Q: Which surface of the target does this binder cover?

A: It covers a patch of loops and neighbouring helices and strands on the bacterial tRNA threonylcarbamoyladenosine biosynthesis protein TsaE, where aromatic and charged side chains lie exposed. The 71-residue minibinder meets it with two helices and the loop between them.

Q: These are the starting sequences.

Target: MRIELIDESMTRKLGKALARSCPEAPFLVTLTGNLGAGKSHLARAFLKKLGVTDAIPSPTYTLCETYLIRKQLTVSHMDLYRLEDPEELELMGFRDMLDRQGLLIEWPERAGPLLPAADLDLHLMWHDEGRLCALYAKSEKGEQWLDKLKVPKAE

Binder: HLTFEQQVRFLSTKMFYENNPHYGKGDDEVPADGDDEEAIAEMERKAARTAKLAKIYYAQALAELEALRAQ

In silico complex, binder last:
């Protein structure tokens, strides 16, 4: 599935749409793409729509920001750009997170073999004056998630 | 083992952070009071400016890595 995002507002609307159709935890979403292609903007909109009421700081320097949204929904937003050694993920309990939480991971390439197949794999690319998001379902949960997704329309 | 495209993205991102050391350190936060339209619009304008600047570093990183491959 490919979605043209003509501006940053469309990136935010896509993040909201993904949150509206979001499955129960655990789930894994990976975000790849250029700096400034809207990965963090999409992630932030997704978290806000899921119910995060606090500030949503960038995890670029902290590696991970965790949100307890409600009793049965914890979501961690990770940015692995600064990951120096994949064993750092093991020390933070990454396997337990994969089993229990929603995970939203930027720069998944840095995790190497420690990262299992995502439910959704999102590629954000610069495209003309806007962006293109390519969405790949990599699991049955991911396929059902995309089947329920209401694709945002340009205004 | 990064692909060439991934190497360009990594290098251009490094160049961006080296020249913009304050980026991502709180200035990009939006108030927690729901969907404040003015705050969202400002964040989106900032994202657009970031994208324009990031494209410049991407072109520089691409040129540098292509030059190294030609040797």
């Amino acid at each position: 599935m490919r979605i043209e995002l003509i501006d940053e507002s469309m990136t935010r609307k896509l993040g909201k749409a993904l949150a509206r159709s979001c499955p129960e935890a655990p789930f894994l979403v990976t975000l790849t793409g250029n700096l400034g292609a809207g990965k963090s903007h999409l992630a932030r909109a997704f978290l806000k729509k899921l119910g995060v009421t606090d500030a949503i700081p960038s995890p670029t320097y902290t590696l991970c920001e965790t949100y307890l949204i409600r009793k049965q929904l914890t979501v961690s937003h990770m940015d692995l750009y600064r990951l120096e050694d994949p064993e750092e993920l093991e020390l933070m309990g990454f396997r337990d997170m994969l089993d229990r939480q929603g995970l939203l991971i930027e720069w998944p390439e840095r995790a190497g073999p420690l990262l299992p197949a995502a439910d959704l794999d999102l590629h954000l690319m610069w495209h003309d004056e806007g962006r293109l998001c390519a969405l790949y379902a990599k699991s049955e949960k991911g396929e059902q998630w995309l089947d329920k997704l209401k694709v945002p329309k340009a205004e | 083992h990064l692909t060439f495209e991934q190497q360009v993205r990594f290098l251009s991102t490094k160049m961006f952070y080296e020249n913009n050391p304050h980026y991502g350190k709180g200035d990009d936060e939006v108030p927690a009071d729901g969907d404040d339209e003015e705050a969202i619009a400002e964040m989106e304008r900032k994202a657009a400016r970031t994208a324009k600047l990031a494209k410049i570093y991407y072109a520089q990183a691409l040129a540098e890595l292509e030059a190294l491959r030609a040797q």

What kind of evidence is there for the variants?

A: Every structure and outcome here is computed, and none is measured. Each trial makes replacements in the parent, the best binder so far, and is compared with it.

Q: Does alanine in place of Tyr17 sacrifice binding strength?

A: Yes, predicted strength falls sharply. In the parent, this first-helix tyrosine rests against target Thr60 and Tyr81. The variant cannot be placed reliably, which suggests that the ring supplies packing a methyl group cannot.

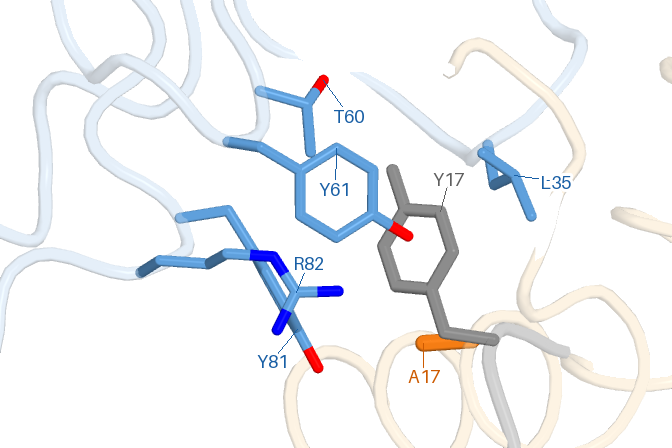
Alanine (orange) in place of Tyr17 (gray), laid onto the parent's pose, with target residues including Thr60 and Tyr81 in blue. In every panel, a dashed line is a polar contact in that particular model; the text counts only contacts that most of the models share.

Q: Would glutamine in place of Glu44 improve on the parent?

A: No, it is predicted to be a lateral change. On the second helix, Glu44 touches target Glu8 and Ser9, forms a salt bridge with target Arg12 and hydrogen-bonds to target His41. Glutamine keeps only the Glu8 contact, so the contacts leave the tolerance unexplained.

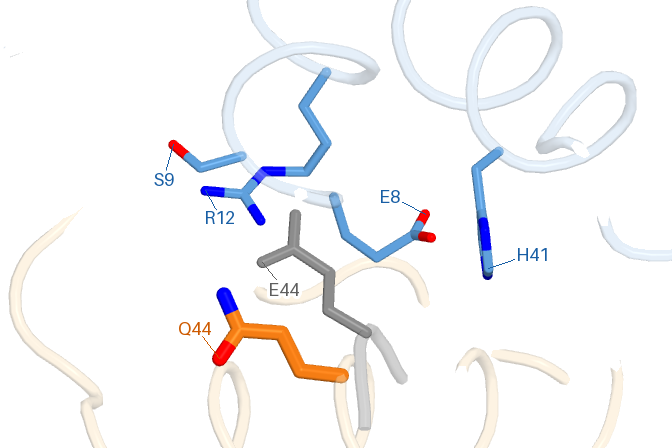
Glutamine in place of Glu44, with target Glu8, Ser9, Arg12 and His41.

Q: Is binding gained or reduced with tyrosine in place of Gly34 and phenylalanine in place of Thr50?

A: Neither; predicted binding is about the same. Both original residues only graze the target. In the loop, Tyr34 reaches target Arg12, Ala45 and Lys48, while second-helix Phe50 meets target Leu35 and Gly36. Losses elsewhere, including a backbone hydrogen bond to target Tyr81, may offset this packing.

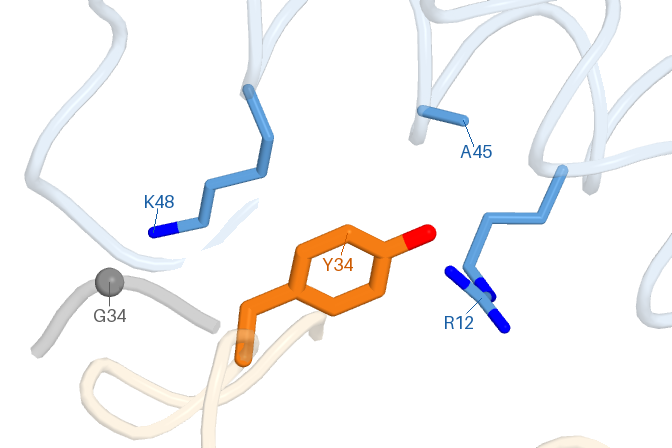
Tyrosine in place of Gly34, with the parent laid onto the new pose beside target Arg12, Ala45 and Lys48.

Q: Does glutamine in place of Met43 reduce affinity?

A: No, modelled affinity seems steady. The second-helix methionine lies against target His41 and Arg44, whereas glutamine just brushes His41. That packing appears dispensable.

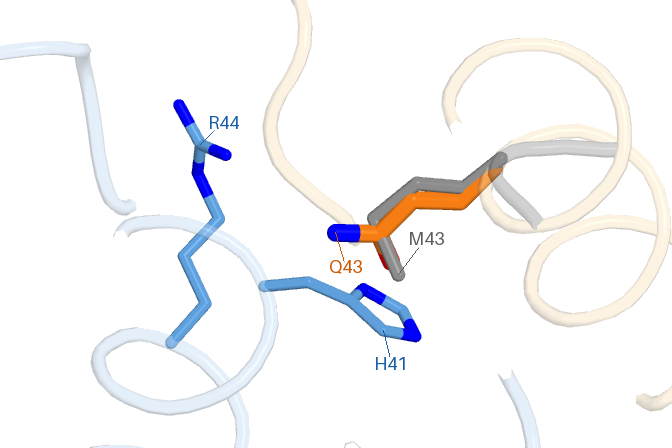
Glutamine in place of Met43, with target His41 and Arg44.

Q: Do alanine in place of Arg9 and tyrosine in place of Asp28 sacrifice strength?

A: No, predicted strength improves, and this becomes the parent. On the first helix, Ala9 gives up arginine's salt bridge to target Glu109 but stays against target Asn34 and Trp107. In the loop, where Asp28 has no stable partner, Tyr28 packs against target Ile56 and their backbones hydrogen-bond. Either replacement, or both, could be responsible.

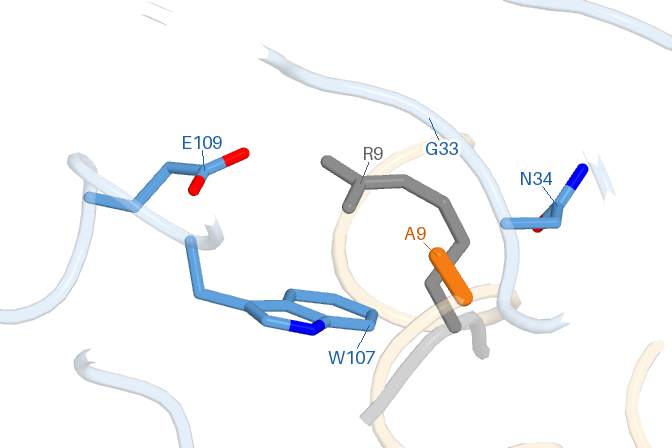
Alanine in place of Arg9, with target Gly33, Asn34, Trp107 and Glu109.

Q: Would arginine in place of Glu44 improve on this parent?

A: No, it is a predicted setback, with no dependable pose. A positive side chain is probably repelled by target Arg12, the glutamate's salt-bridge partner.

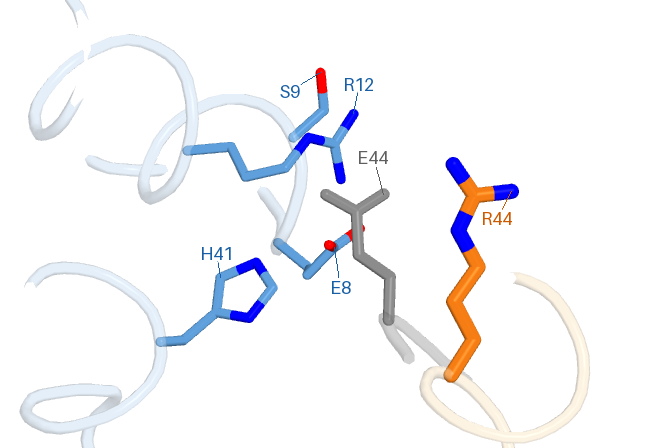
Arginine in place of Glu44, with target Arg12 and His41.

Q: Is binding gained or reduced with valine in place of Lys55?

A: Reduced, in the prediction. Both residues touch target Trp126 from the second helix, so the contacts offer no clear cause. Lysine's long chain may cover the ring better, and branched valine generally suits helices less well.

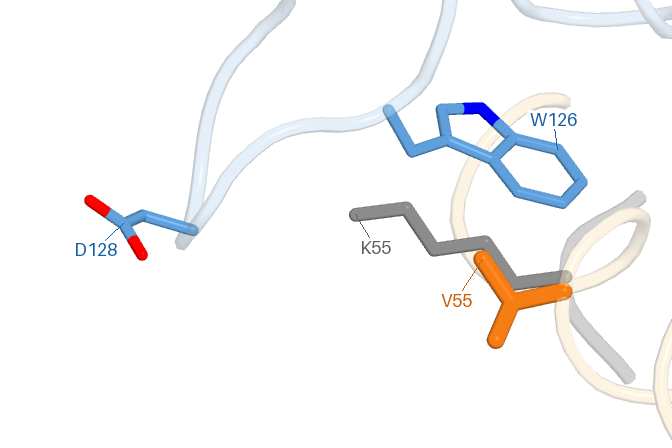
Valine in place of Lys55, with target Trp126 and Asp128.

Q: Do phenylalanine in place of Ile40 and threonine in place of Glu44 reduce affinity?

A: Yes, computed affinity seems to decrease. On the second helix, Phe40 keeps isoleucine's contact with target Arg12 and adds target Ser9, but Thr44 touches only target Glu8. The lost polar bonds may matter, although glutamine sheds them without evident cost.

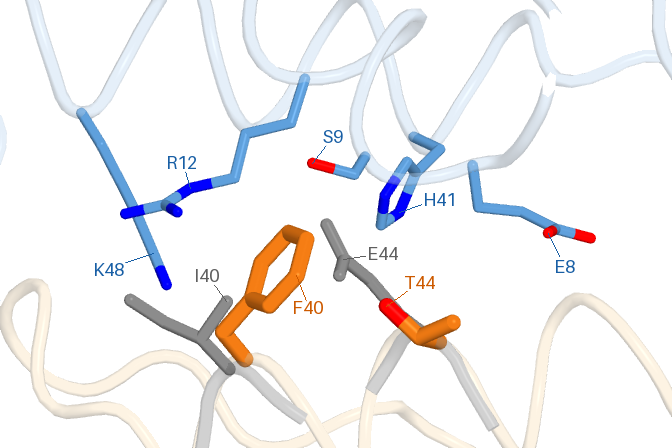
Threonine in place of Glu44 and phenylalanine in place of Ile40, with target Glu8, Ser9 and Arg12.

Q: Does lysine in place of Glu44 sacrifice strength?

A: Yes, predicted strength drops, and the pose becomes uncertain. As with arginine, the likely trouble is a positive charge facing target Arg12.

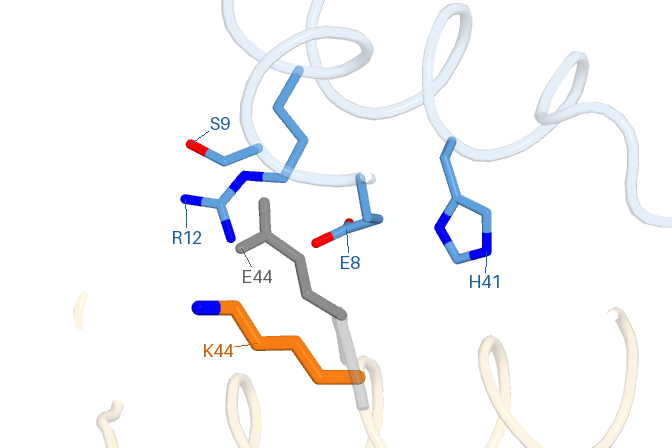
Lysine in place of Glu44, with target Arg12 and His41.

Q: Would valine in place of Tyr28 and tryptophan in place of Met43 be an improvement?

A: No, the prediction is a sideways move. Val28 trades tyrosine's contacts with target Ile56 for packing against target Arg44. Trp43 leans on target His41 and Arg44, where this parent's methionine only skims Arg44. Gains and losses may cancel.

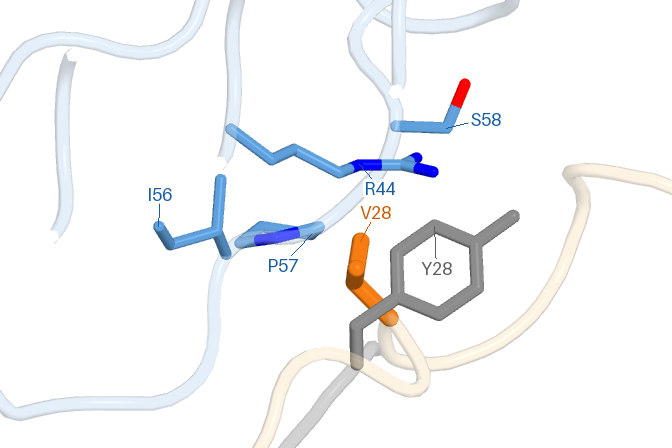
Valine in place of Tyr28, with target Arg44 and Ile56.

Q: Is binding gained or reduced with leucine in place of Ala9 and methionine in place of Ala54?

A: Predicted binding is reduced. Ala9 sits against target Asn34 and Trp107, and second-helix Ala54 against target Leu35 and Trp126. Crowding is possible, but the variant has no reliable pose, and position 9 accommodates arginine in the starting design.

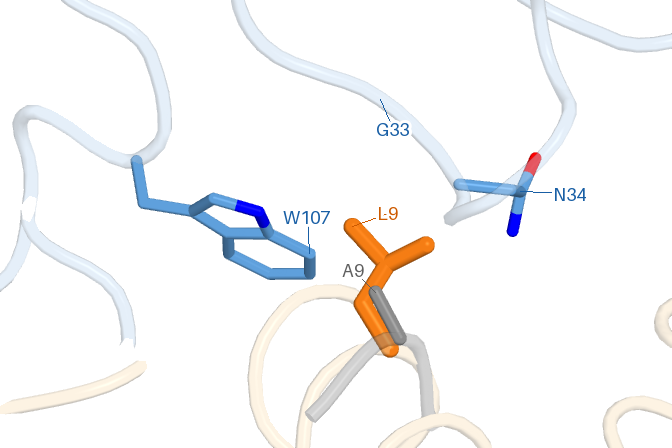
Leucine in place of Ala9, with target Gly33, Asn34 and Trp107.

Q: Does aspartate in place of Glu44 reduce affinity?

A: No, predicted affinity seems to increase, making this the parent. Aspartate keeps the salt bridge to target Arg12 and the hydrogen bond to target His41. Binder Ala47 and Ala48 now meet target Glu8, and Ala47 also reaches target His41, suggesting that the shorter acid lets the helix settle closer.

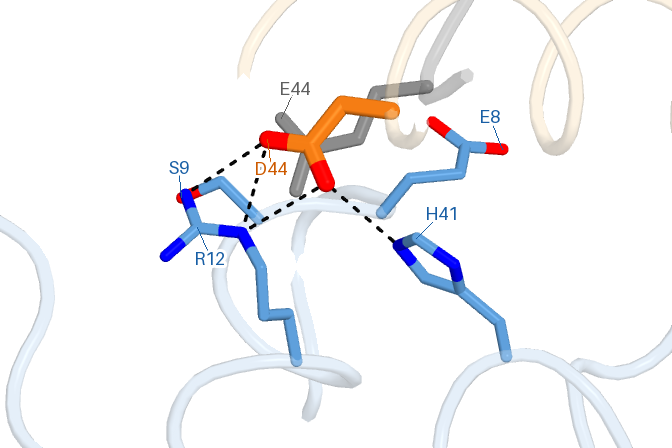
Aspartate in place of Glu44, with target Glu8, Ser9, Arg12 and His41.

Q: Do glutamate in place of Ala9 and aspartate in place of Ala32 sacrifice strength?

A: Yes, modelled strength declines. In the loop, Asp32 firms up alanine's glancing contact with target Lys48. Glu9 still touches target Asn34 and Trp107 but brings negative charge near target Glu109. Repulsion is plausible, though neither replacement is tested alone.

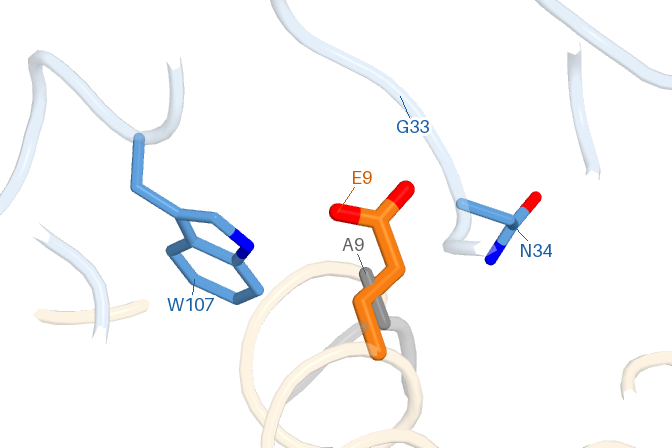
Glutamate in place of Ala9, with target Gly33, Asn34 and Trp107.

Q: Would glutamate in place of Asp44 and arginine in place of Tyr58 improve on the parent?

A: No, a setback is predicted. On the second helix, Arg58 keeps tyrosine's contacts with target Asn34 and Trp126 and adds a hydrogen bond to the former. With Glu44 back, the packing gained by binder Ala47 and Ala48 disappears. That reversal may suffice to explain the loss, leaving arginine's effect unclear.

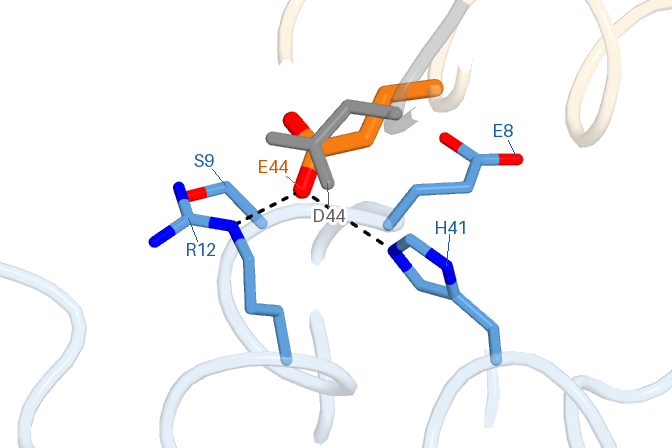
Glutamate in place of Asp44, with target Glu8, Ser9, Arg12 and His41.

Q: Is binding gained or reduced with tyrosine in place of Phe10 and methionine in place of Tyr58?

A: Reduced, as computed. On the first helix, Tyr10 retains packing against target Tyr81, Trp107 and Arg110, and hydrogen-bonds to target Glu109, which phenylalanine simply touches. Met58 retains target Asn34 and Trp126 as partners. These contacts do not explain the decline.

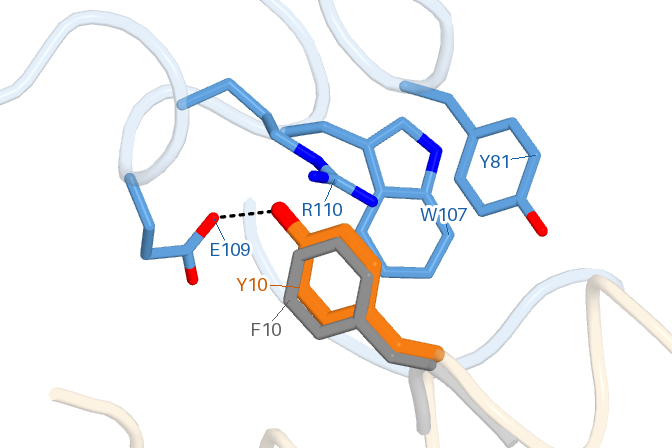
Tyrosine in place of Phe10, with target Tyr81, Trp107, Glu109 and Arg110.

Q: Do glutamate in place of Gly34 and aspartate in place of Met43 reduce affinity?

A: No, modelled affinity seems to rise, and both pass into the new parent. Glu34 exchanges glycine's backbone hydrogen bond to target Lys48 for a salt bridge with target Lys49. Asp43 exchanges packing against target His41 and Arg44 for a salt bridge with target Lys48. The acids appear to complement this basic patch, though their separate shares are unknown.

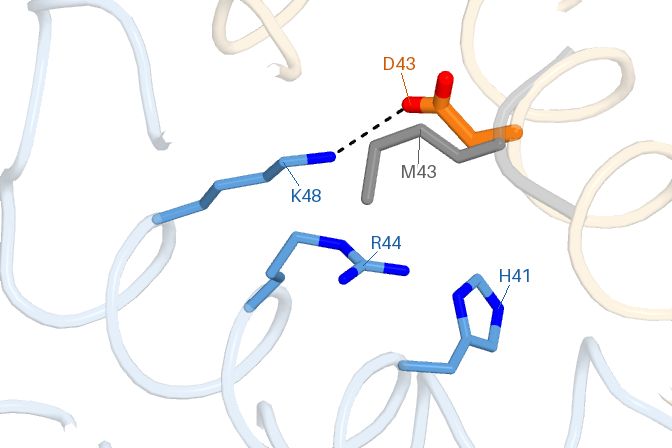
Aspartate in place of Met43, with target His41, Arg44 and Lys48.

Q: Does isoleucine in place of Tyr17 sacrifice strength?

A: Yes, predicted strength falls. Here tyrosine spans target Leu35 and Tyr81, while isoleucine reaches only Tyr81. Together with the alanine trial, this suggests a need for the ring's breadth and reach.

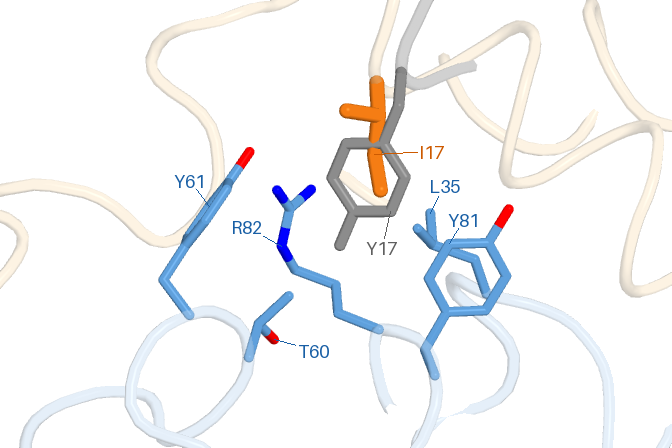
Isoleucine in place of Tyr17, with target Leu35, Thr60 and Tyr81.

Q: Would histidine in place of both Lys55 and Tyr58 improve on the parent?

A: No, it is a large predicted setback. Both histidines still touch target Trp126, but position 58 loses target Asn34, and binder Asp27 loses its backbone hydrogen bond to target Ser58. Small polar rings may cover the tryptophan poorly, although neither replacement can be singled out.

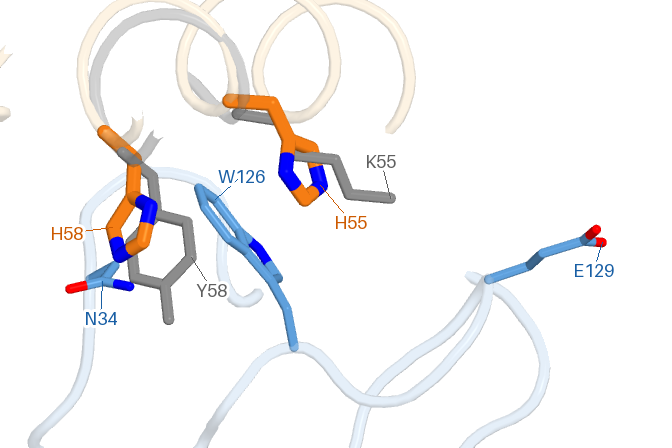
Histidine in place of both Lys55 and Tyr58, with target Asn34, Trp126 and Glu129.

Q: Which design ranks best overall?

A: The one carrying Ala9, Tyr28, Glu34, Asp43 and Asp44. Its predicted binding is far better than the starting design's, and its interface is modelled with confidence.

Final binder: HLTFEQQVAFLSTKMFYENNPHYGKGDYEVPADEDDEEAIAEDDRKAARTAKLAKIYYAQALAELEALRAQ

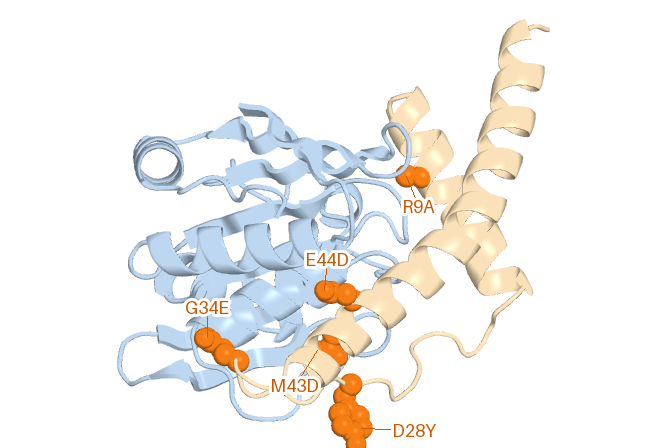
The final complex, with the target pale blue, the binder pale orange and side chains that differ from the start as orange spheres.

Q: What does this target want from a binder?

A: On the first helix, the predictions favor aromatic packing, with Phe10 against target Tyr81 and Trp107, and Tyr17 across target Leu35 and Tyr81. Smaller aliphatic residues at 17 fare worse. Alanine is favored at 9, though all the evidence there comes from paired replacements.

In the loop, the best design makes backbone hydrogen bonds to target Ile56 and Ser58, with Tyr28 against target Ala55 and Pro57. Acids at binder positions 34 and 43 are jointly favored opposite target Lys49 and Lys48, whereas variants with bulky aromatics there bring no gain.

On the second helix, the predictions favor a short acid at 44, facing target Arg12 and His41, and keeping Lys55 and Tyr58 against target Trp126. They argue against positive charge at 44, valine at 55 and especially histidines at both 55 and 58.